# Mutating a minibinder against a spore coat protein U domain-containing protein

The target was a spore coat protein U domain-containing protein from unclassified Candidatus Omnitrophota.

Target sequence: MATLVVGMTTGAMLHPSPAFALEERIQDLSASVEVAAVFQCTLDNPHLAFGSVTPGQPATLGGGRFFNELRCRSNAGRPWYLKAHLLGLRHLDTNRPLKADSLTWRVVDFTGAAEPAGGRQDAKPFDDDPVLVYASQGADEKGREVILRFQYTLTTPEDAPAGTYVGEVIFTMAETP

Starting binder: MLSEEEKIERARERARELLEKAEEALKRGEIQVYDFIFVNFDEEGRLLPELKEAIYEEFYKKRRRR

This is the structural model for those sequences.
């Protein structure tokens, strides 16, 4: 036998009279919830400071102990995609770029309903075009937060000019593939 | 060739250009998140902290408008 709560929600429904305190069976309390639309992507440590590196020798950021995390969330009920590309990484004085494949990335850990593109073991270079990092599945389209943890390794040509280089990895979250 | 002040100003101009691109992407329904890279191939990393701060002030201070 199902027991229902009183159908009217009032601040005084339990006090007025014992005759009204019989049953909680009649009414489901009507609960009205407005769910805010969510489409968001945030990065916890938005800088990759390699410091001084030796050209020709691979340098993993933080000696392999630095990771940053990208957190993506959508409750739109539609597929969404995360892509990444490298923009810049240019000598500050001359504006000459390092080759895009000087920087590699990999996903070392993740949460989500799908696996990241390229898996966890493979370091991948960036490309001139955006590359797929993650394609949402299932619960990822319904508000489940997807967290991706990245590791970066820089290997520059041995003949790279000395100086300071600045650039950006750009992550793009969109509903178009 | 460039003075330290000129390097910092170049970085600020870059950050402003990137902010404009991020705003344009948002108009298309795309969220762009930027991970800034700083590499120094010698031991003169004295400029890096100021460069980072200049970029962050231009990009993040102005990006969060509401």
């Amino acid at each position: 036998m199902a027991t229902l709560v009183v159908g009217m929600t009032t601040g005084a429904m339990l006090h007025p009279s014992p005759a009204f305190a019989l049953e909680e069976r009649i009414q489901d309390l009507s609960a009205s919830v407005e769910v805010a639309a969510v489409f968001q992507c945030t990065l916890d440590n938005p800088h990759l400071a390699f410091g001084s590196v030796t050209p020709g020798q691979p340098a993993t950021l933080g000696g392999g102990r630095f990771f940053n995390e990208l957190r993506c969330r959508s409750n739109a009920g539609r597929p969404w995609y995360l892509k990444a590309h490298l923009l810049g990484l240019r000598h500050l004085d001359t504006n000459r770029p390092l080759k895009a494949d000087s920087l590699t990335w990999r996903v070392v850990d993740f949460t989500g309903a799908a696996e990241p593109a390229g898996g966890r073991q493979d370091a991948k270079p960036f490309d001139d075009d955006p590359v797929l990092v993650y394609a949402s599945q299932g619960a990822d389209e319904k508000g489940r937060e997807v967290i991706l943890r990245f590791q970066y390794t820089l290997t520059t040509p041995e003949d790279a000019p000395a100086g300071t280089y600045v650039g950006e990895v750009i992550f793009t979250m969109a509903e178009t593939p | 060739m460039l003075s330290e002040e000129e390097k910092i100003e170049r970085a600020r101009e870059r950050a402003r250009e990137l902010l404009e691109k991020a705003e344009e992407a948002l108009k298309r329904g795309e969220i762009q998140v930027y991970d800034f890279i700083f590499v120094n191939f010698d031991e003169e990393g004295r400029l890096l902290p100021e460069l980072k701060e200049a970029i962050y002030e231009e990009f993040y201070k102005k990006r969060r408008r509401r």

All structures and outcomes here were computed, and none was tested experimentally.

## Candidate 1: p.Ile37His

The mutation p.Ile37His was predicted to diminish binding sharply. Ile37, on the binder's strand, had nestled against target Leu48, Phe50, Leu89 and Val169, whereas the histidine variant could not be placed reliably. A polar ring probably suited this hydrophobic pocket poorly. The starting design remained the parent.

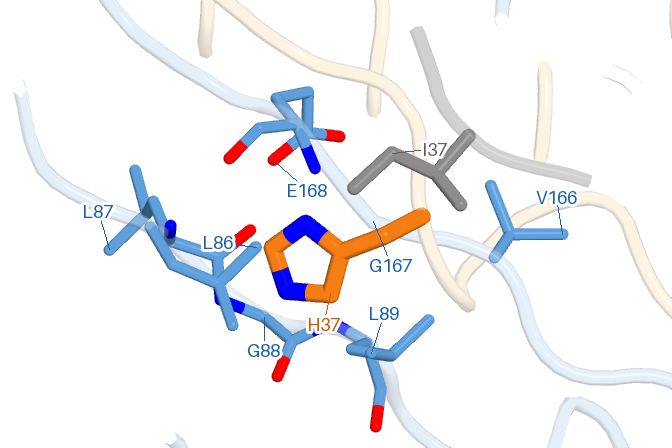
p.Ile37His overlaid on the parent's pose, with the old side chain gray, the new one orange and target residues, including Leu87, Leu89 and Gly167, blue. In every panel, a dashed line is a polar contact in that particular model; the text goes by what most predictions agree on, which may be fewer bonds.

## Candidate 2: p.Asn40Ser

With p.Asn40Ser, predicted affinity was essentially unchanged, and the parent stayed. Like asparagine, serine at this strand position hydrogen-bonded to target Thr164 and paired its backbone with Gly51 and Val53. Either small polar side chain apparently sufficed.

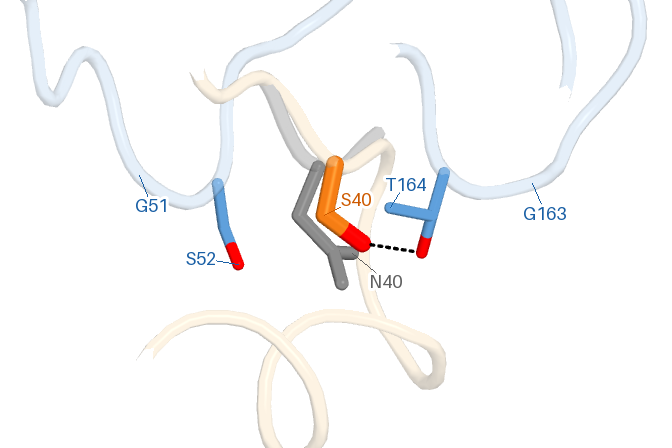
p.Asn40Ser beside target Gly51, Ser52 and Thr164.

## Candidate 3: p.Lys7Gln, p.Ile31Phe, p.Gln32Ile, p.Lys52Leu

This combination ranked far worse and was dropped. In the parent's helices, Lys7 had formed a salt bridge with target Asp93, and Lys52 had touched target His47. On the strand, Ile31 had rested against target Phe39 and Gln40, while Gln32 hydrogen-bonded to target Thr172. No dependable complex emerged, and no single mutation could be blamed.

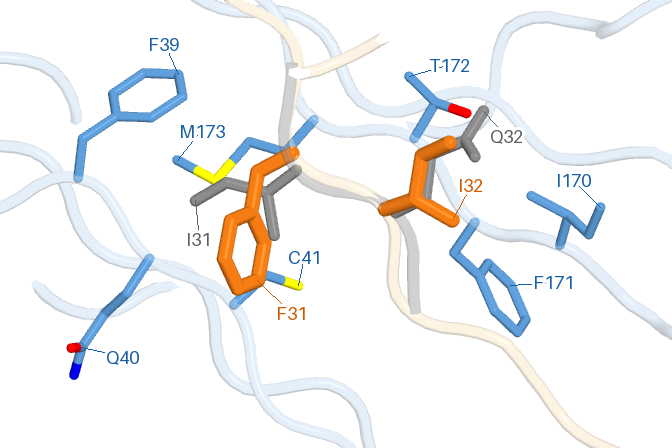
p.Ile31Phe and p.Gln32Ile near target Phe39, Gln40, Ile170 and Thr172.

## Candidate 4: p.Val33Thr, p.Asp35Arg, p.Val39Asp, p.Tyr56Asn

These mutations were expected to give a much weaker binder, and its placement was uncertain. Binder Val33 had contacted target Cys41, Leu43 and Leu70, and binder Val39 had met target Phe50 and Leu154. Between them, Asp35 had hydrogen-bonded to target His47, Asn68 and Tyr152; helical Tyr56 had no lasting target contact. Burying new polar or charged groups was a plausible cost. The parent was kept.

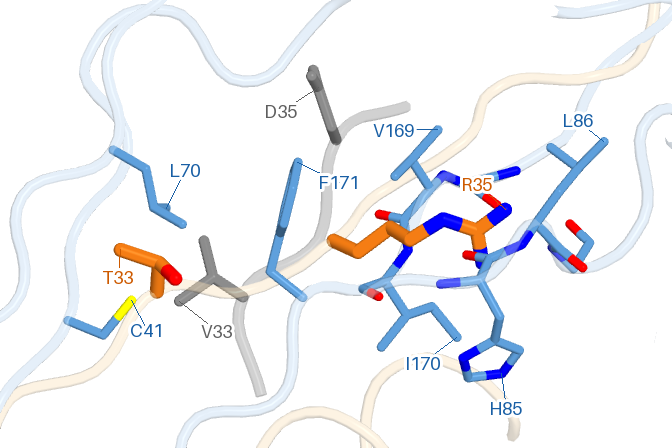
p.Asp35Arg and p.Val33Thr overlaid on the parent's pose near target Cys41, Leu70, Val169 and Phe171.

## Candidate 5: p.Met1Arg, p.Leu2Val, p.Tyr34Phe, p.Asp42Glu

The candidate underperformed in silico and was set aside. On the strand, Phe34 kept tyrosine's contact with target Ile170 but not with Glu168. In the loops, Val2 still touched target Asp93 but lacked leucine's backbone hydrogen bond, while positions 1 and 42 remained marginal. Binder Val33, Phe41 and Tyr60 also lost packing, so the cost may have been spread widely.

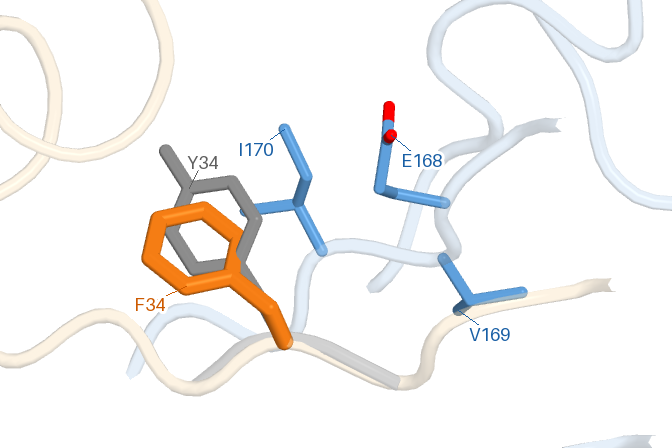
p.Tyr34Phe beside target Glu168 and Ile170.

## Candidate 6: p.Arg14Asn, p.Ile31Ser, p.Tyr34Leu, p.Tyr56Met

Predicted affinity was far lower with this set, which was discarded. Asparagine could not reproduce the salt bridge from binder Arg14, in the first helix, to target Glu168. Serine offered less surface than Ile31 to target Phe39, and leucine replaced the ring lying against target Glu168 and Ile170. Without a credible bound structure, these possible costs could not be separated.

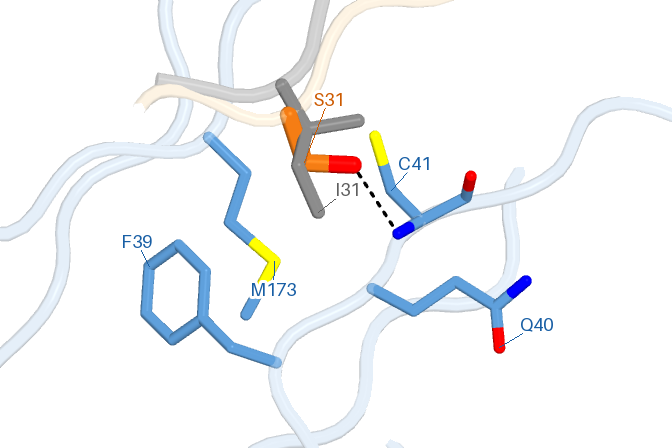
p.Ile31Ser near target Phe39, Gln40 and Met173.

## Candidate 7: p.Val33Phe, p.Asp35Ala, p.Asn40Glu, p.Phe41Val

These strand mutations together ranked much worse, leaving the parent in place. Phe33 added bulk where valine had fitted against target Leu43 and Leu70, and Ala35 removed a hydrogen-bonding side chain. Glu40 put a charge beside target Thr164, while Val41 replaced a ring that had reached target Val53, Pro55 and Tyr165. The binding mode was unresolved, as was each mutation's share.

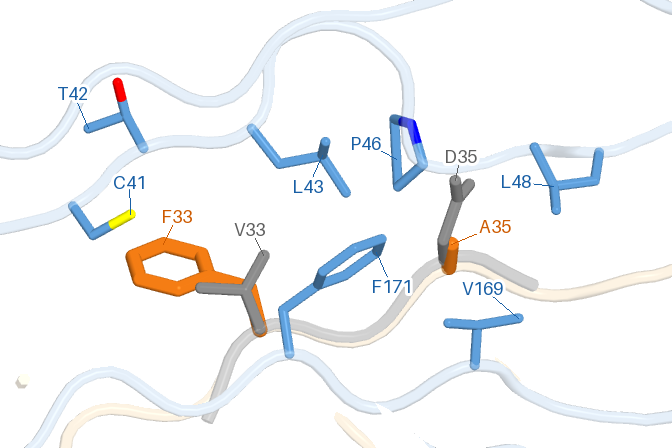
p.Asp35Ala and p.Val33Phe near target Cys41, Leu43, Pro46 and Leu48.

## Candidate 8: p.Asp35Phe, p.Phe36Met, p.Leu51Glu, p.Tyr60Ile

This group was predicted to diminish binding and was not retained. Binder Phe35 found hydrophobic partners in target Phe67 and Phe171 but gave up aspartate's side-chain hydrogen bonds. Neighbouring Met36 lost backbone pairing with target Pro46 and Leu48. In the second helix, Glu51 no longer engaged target Leu92, and Ile60 left target Pro46. The new packing seemingly failed to offset these losses.

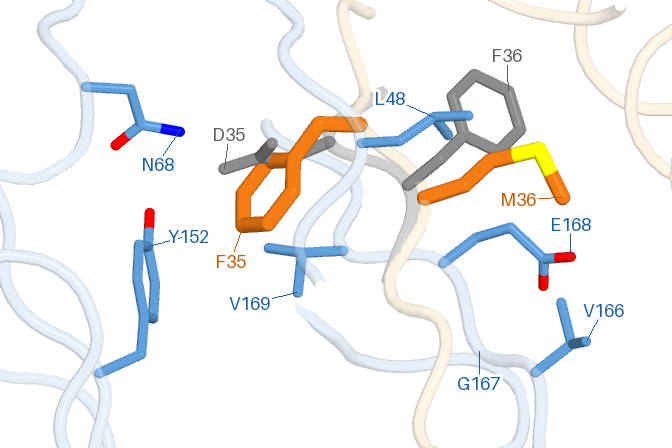
p.Asp35Phe and p.Phe36Met near target Leu48, Asn68, Tyr152 and Glu168.

## Candidate 9: p.Arg14Lys

The p.Arg14Lys candidate ranked level with the parent, which was kept. Lysine preserved the charge but only grazed target Leu87 and Glu168, suggesting that arginine's salt bridge to Glu168 contributed little.

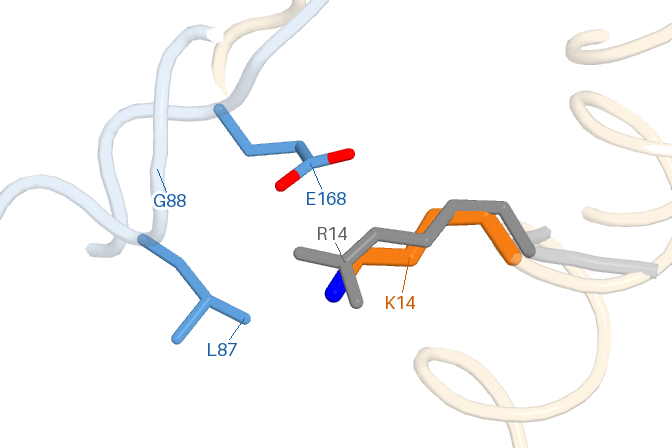
p.Arg14Lys beside target Leu87 and Glu168.

## Candidate 10: p.Leu48Phe

Introducing p.Leu48Phe lowered predicted affinity steeply, so leucine stayed. Binder Leu48, in the second helix, had touched only target Ala49, yet the variant had no trustworthy pose. That modest contact did not explain the result, although the larger ring might have crowded the interface or the binder's own core.

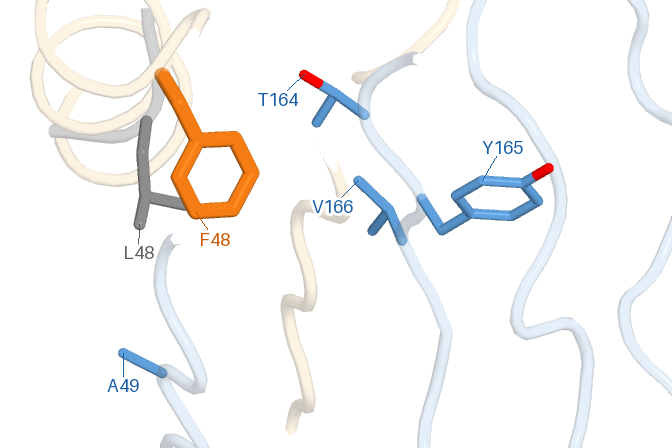
p.Leu48Phe overlaid on the parent's pose near target Ala49 and Val166.

## Candidate 11: p.Phe38Lys

With p.Phe38Lys, the design underperformed heavily in silico and was rejected. Binder Phe38 had lain against target His47 and Val166, its backbone paired with target Leu48 and Phe50. The lysine variant found no convincing placement, perhaps because a flexible, charged chain could not replace the ring's broad hydrophobic surface.

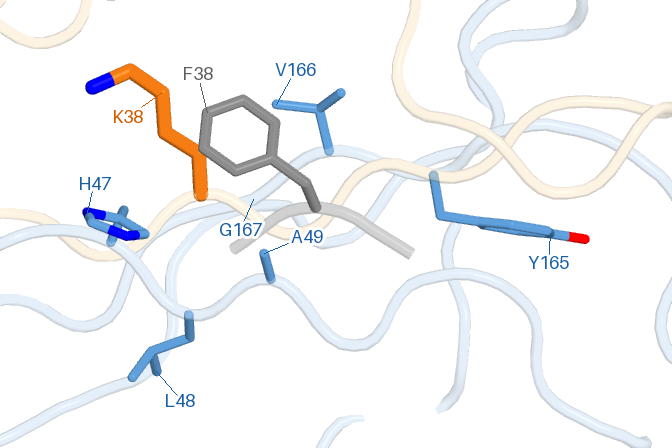
p.Phe38Lys overlaid on the parent's pose near target His47, Ala49 and Val166.

## Candidate 12: p.Phe36Tyr

A far weaker binder was expected from p.Phe36Tyr, and phenylalanine was retained. Tyrosine preserved the backbone bonds to target Pro46 and Leu48 and the contact with Glu168. Nearby, binder Val33 lost target Leu70 and binder Tyr34 lost target Glu168. The added hydroxyl may have nudged the strand, but these small shifts hardly explained so large a drop.

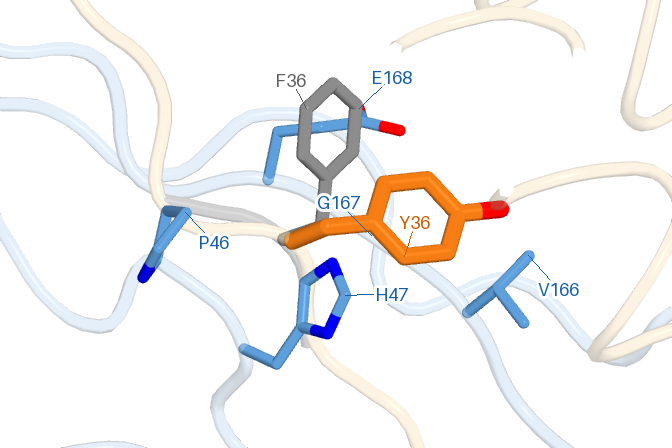
p.Phe36Tyr beside target Pro46, His47 and Glu168.

## Candidate 13: p.Phe41Lys

The mutation p.Phe41Lys was predicted to boost binding. At the strand's end, lysine lost the ring's contact with target Tyr165 but still packed against Val53, Pro55, Thr156 and Ala160, and added hydrogen bonds to the backbone of Glu158 and Ala160. The following binder loop also engaged, with Asp42 meeting target Pro55 and Ala162, and Glu43 bonding to target Ser52. These gains presumably outweighed the lost bond between binder Asp35 and target Tyr152. This candidate became the parent.

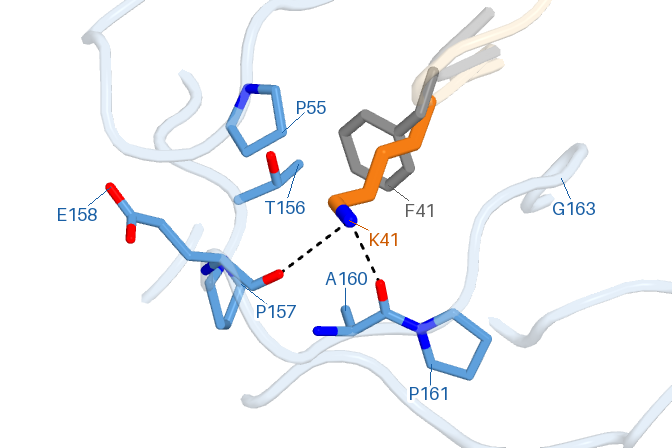
p.Phe41Lys among target Pro55, Thr156, Glu158 and Ala160.

## Candidate 14: p.Lys7Leu, p.Asn40Asp, p.Lys41Val, p.Tyr56Asp

This set outperformed the new parent in silico, and all its mutations were carried forward. Binder Leu7 packed against target Leu92 and Asp93 without the salt bridge, and Asp40 kept the hydrogen bond to target Thr164. Val41 gave up lysine's side-chain bonds but contacted target Pro55, Ala162 and Tyr165. Asp56 hydrogen-bonded to target His47, where tyrosine had made no lasting contact.

Binder Asp42 also gained backbone pairing with target Val53, although Gln32 lost its bond to target Thr172. No mutation could be credited alone, but Val41's presence here suggested that it had not been the main problem in candidate 7.

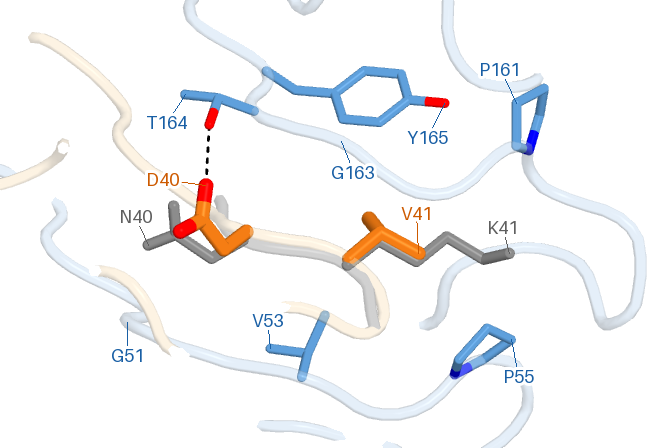
p.Lys41Val and p.Asn40Asp near target Val53, Pro55, Thr164 and Tyr165.

## Candidate 15: p.Val33Gln

Predicted affinity fell sharply with p.Val33Gln, and the parent stood. Valine had packed against target Cys41, Leu43 and Leu70, whereas glutamine yielded no reliable complex. Consistent with the earlier threonine and phenylalanine combinations, this site appeared to prefer a compact, nonpolar side chain.

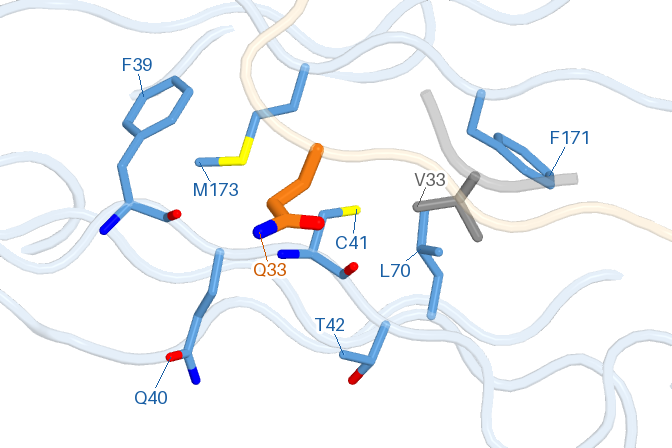
p.Val33Gln overlaid on the parent's pose near target Cys41, Leu70 and Phe171.

## Candidate 16: p.Lys52Glu

The charge reversal p.Lys52Glu left the ranking about the same and was not adopted. Lysine had leaned on target His47, while glutamate merely brushed His47 and Ala49. This helical position seemed peripheral, with little preference for either charge.

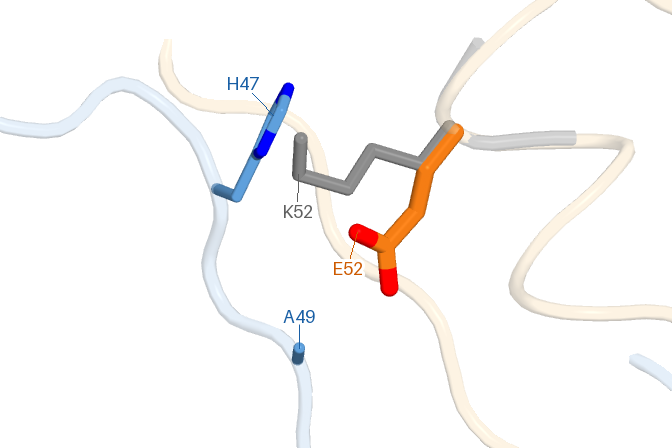
p.Lys52Glu beside target His47 and Ala49.

## Candidate 17: p.Asp35Val

The p.Asp35Val candidate ranked far worse and was dropped. Aspartate had sat against target Leu43, Pro46 and Leu48, hydrogen-bonding to the backbone of His47. With valine, the binder adopted a different pose, and position 35 met target Leu48, Leu103 and Gly167. Since the arginine, alanine and phenylalanine combinations had also underperformed, aspartate's polar contact may have helped hold the strand in register.

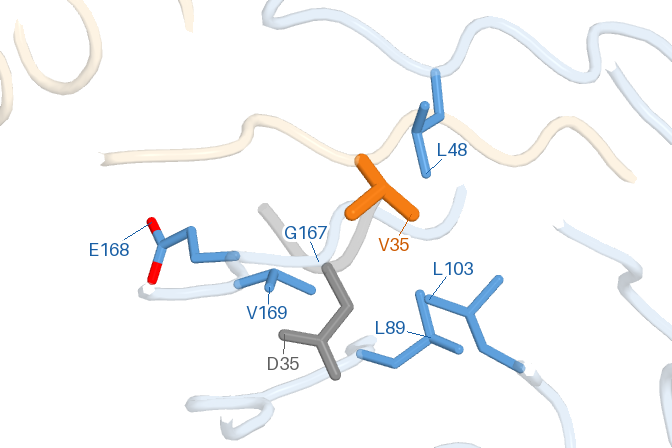
p.Asp35Val near target Leu48, Leu103 and Gly167, with the parent overlaid on the new pose.

## The final design and the target's preferences

Candidate 14 was the best overall. It ranked far better than the start and had a confidently modelled interface, carrying p.Lys7Leu, p.Asn40Asp, p.Phe41Val and p.Tyr56Asp.

Final sequence: MLSEEELIERARERARELLEKAEEALKRGEIQVYDFIFVDVDEEGRLLPELKEAIDEEFYKKRRRR

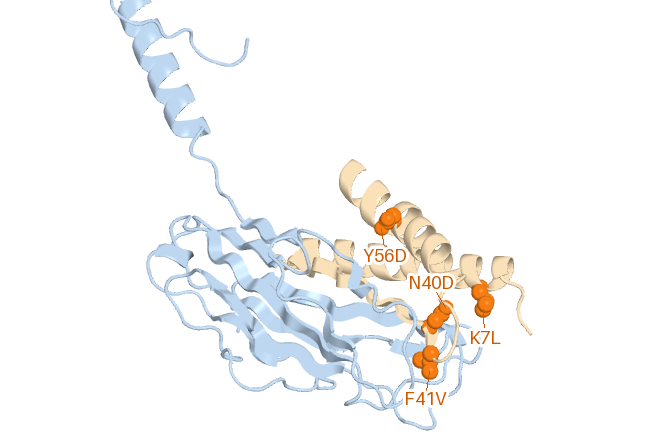
The final complex, with the target pale blue, the binder pale orange and side chains differing from the start as orange spheres.

The predictions favored a binder strand, residues 31 to 41, pairing with the target backbone along Gly163 to Met173 on one side and Pro46 to Val53 on the other. They favored aliphatic side chains at binder positions 33 and 37, phenylalanine at 36 and 38, aspartate at 35 and leucine at helical position 48. Hydrophobic residues at 31 and 39 also looked suitable, though these were changed only in combinations.

The gains involved the strand's end, where the best designs had lysine or valine at 41 and the following loop contacted the target. Position 40 accepted small hydrogen-bonding side chains, while 14 and 52 tolerated the swaps tried singly. Leu7 and Asp56 were supported only as part of a set.

The predictions argued against polar or charged replacements at 33, 37 and 38, extra bulk at 48, even an added hydroxyl at 36, and trading Asp35 for a hydrophobic residue merely because its neighbours were nonpolar.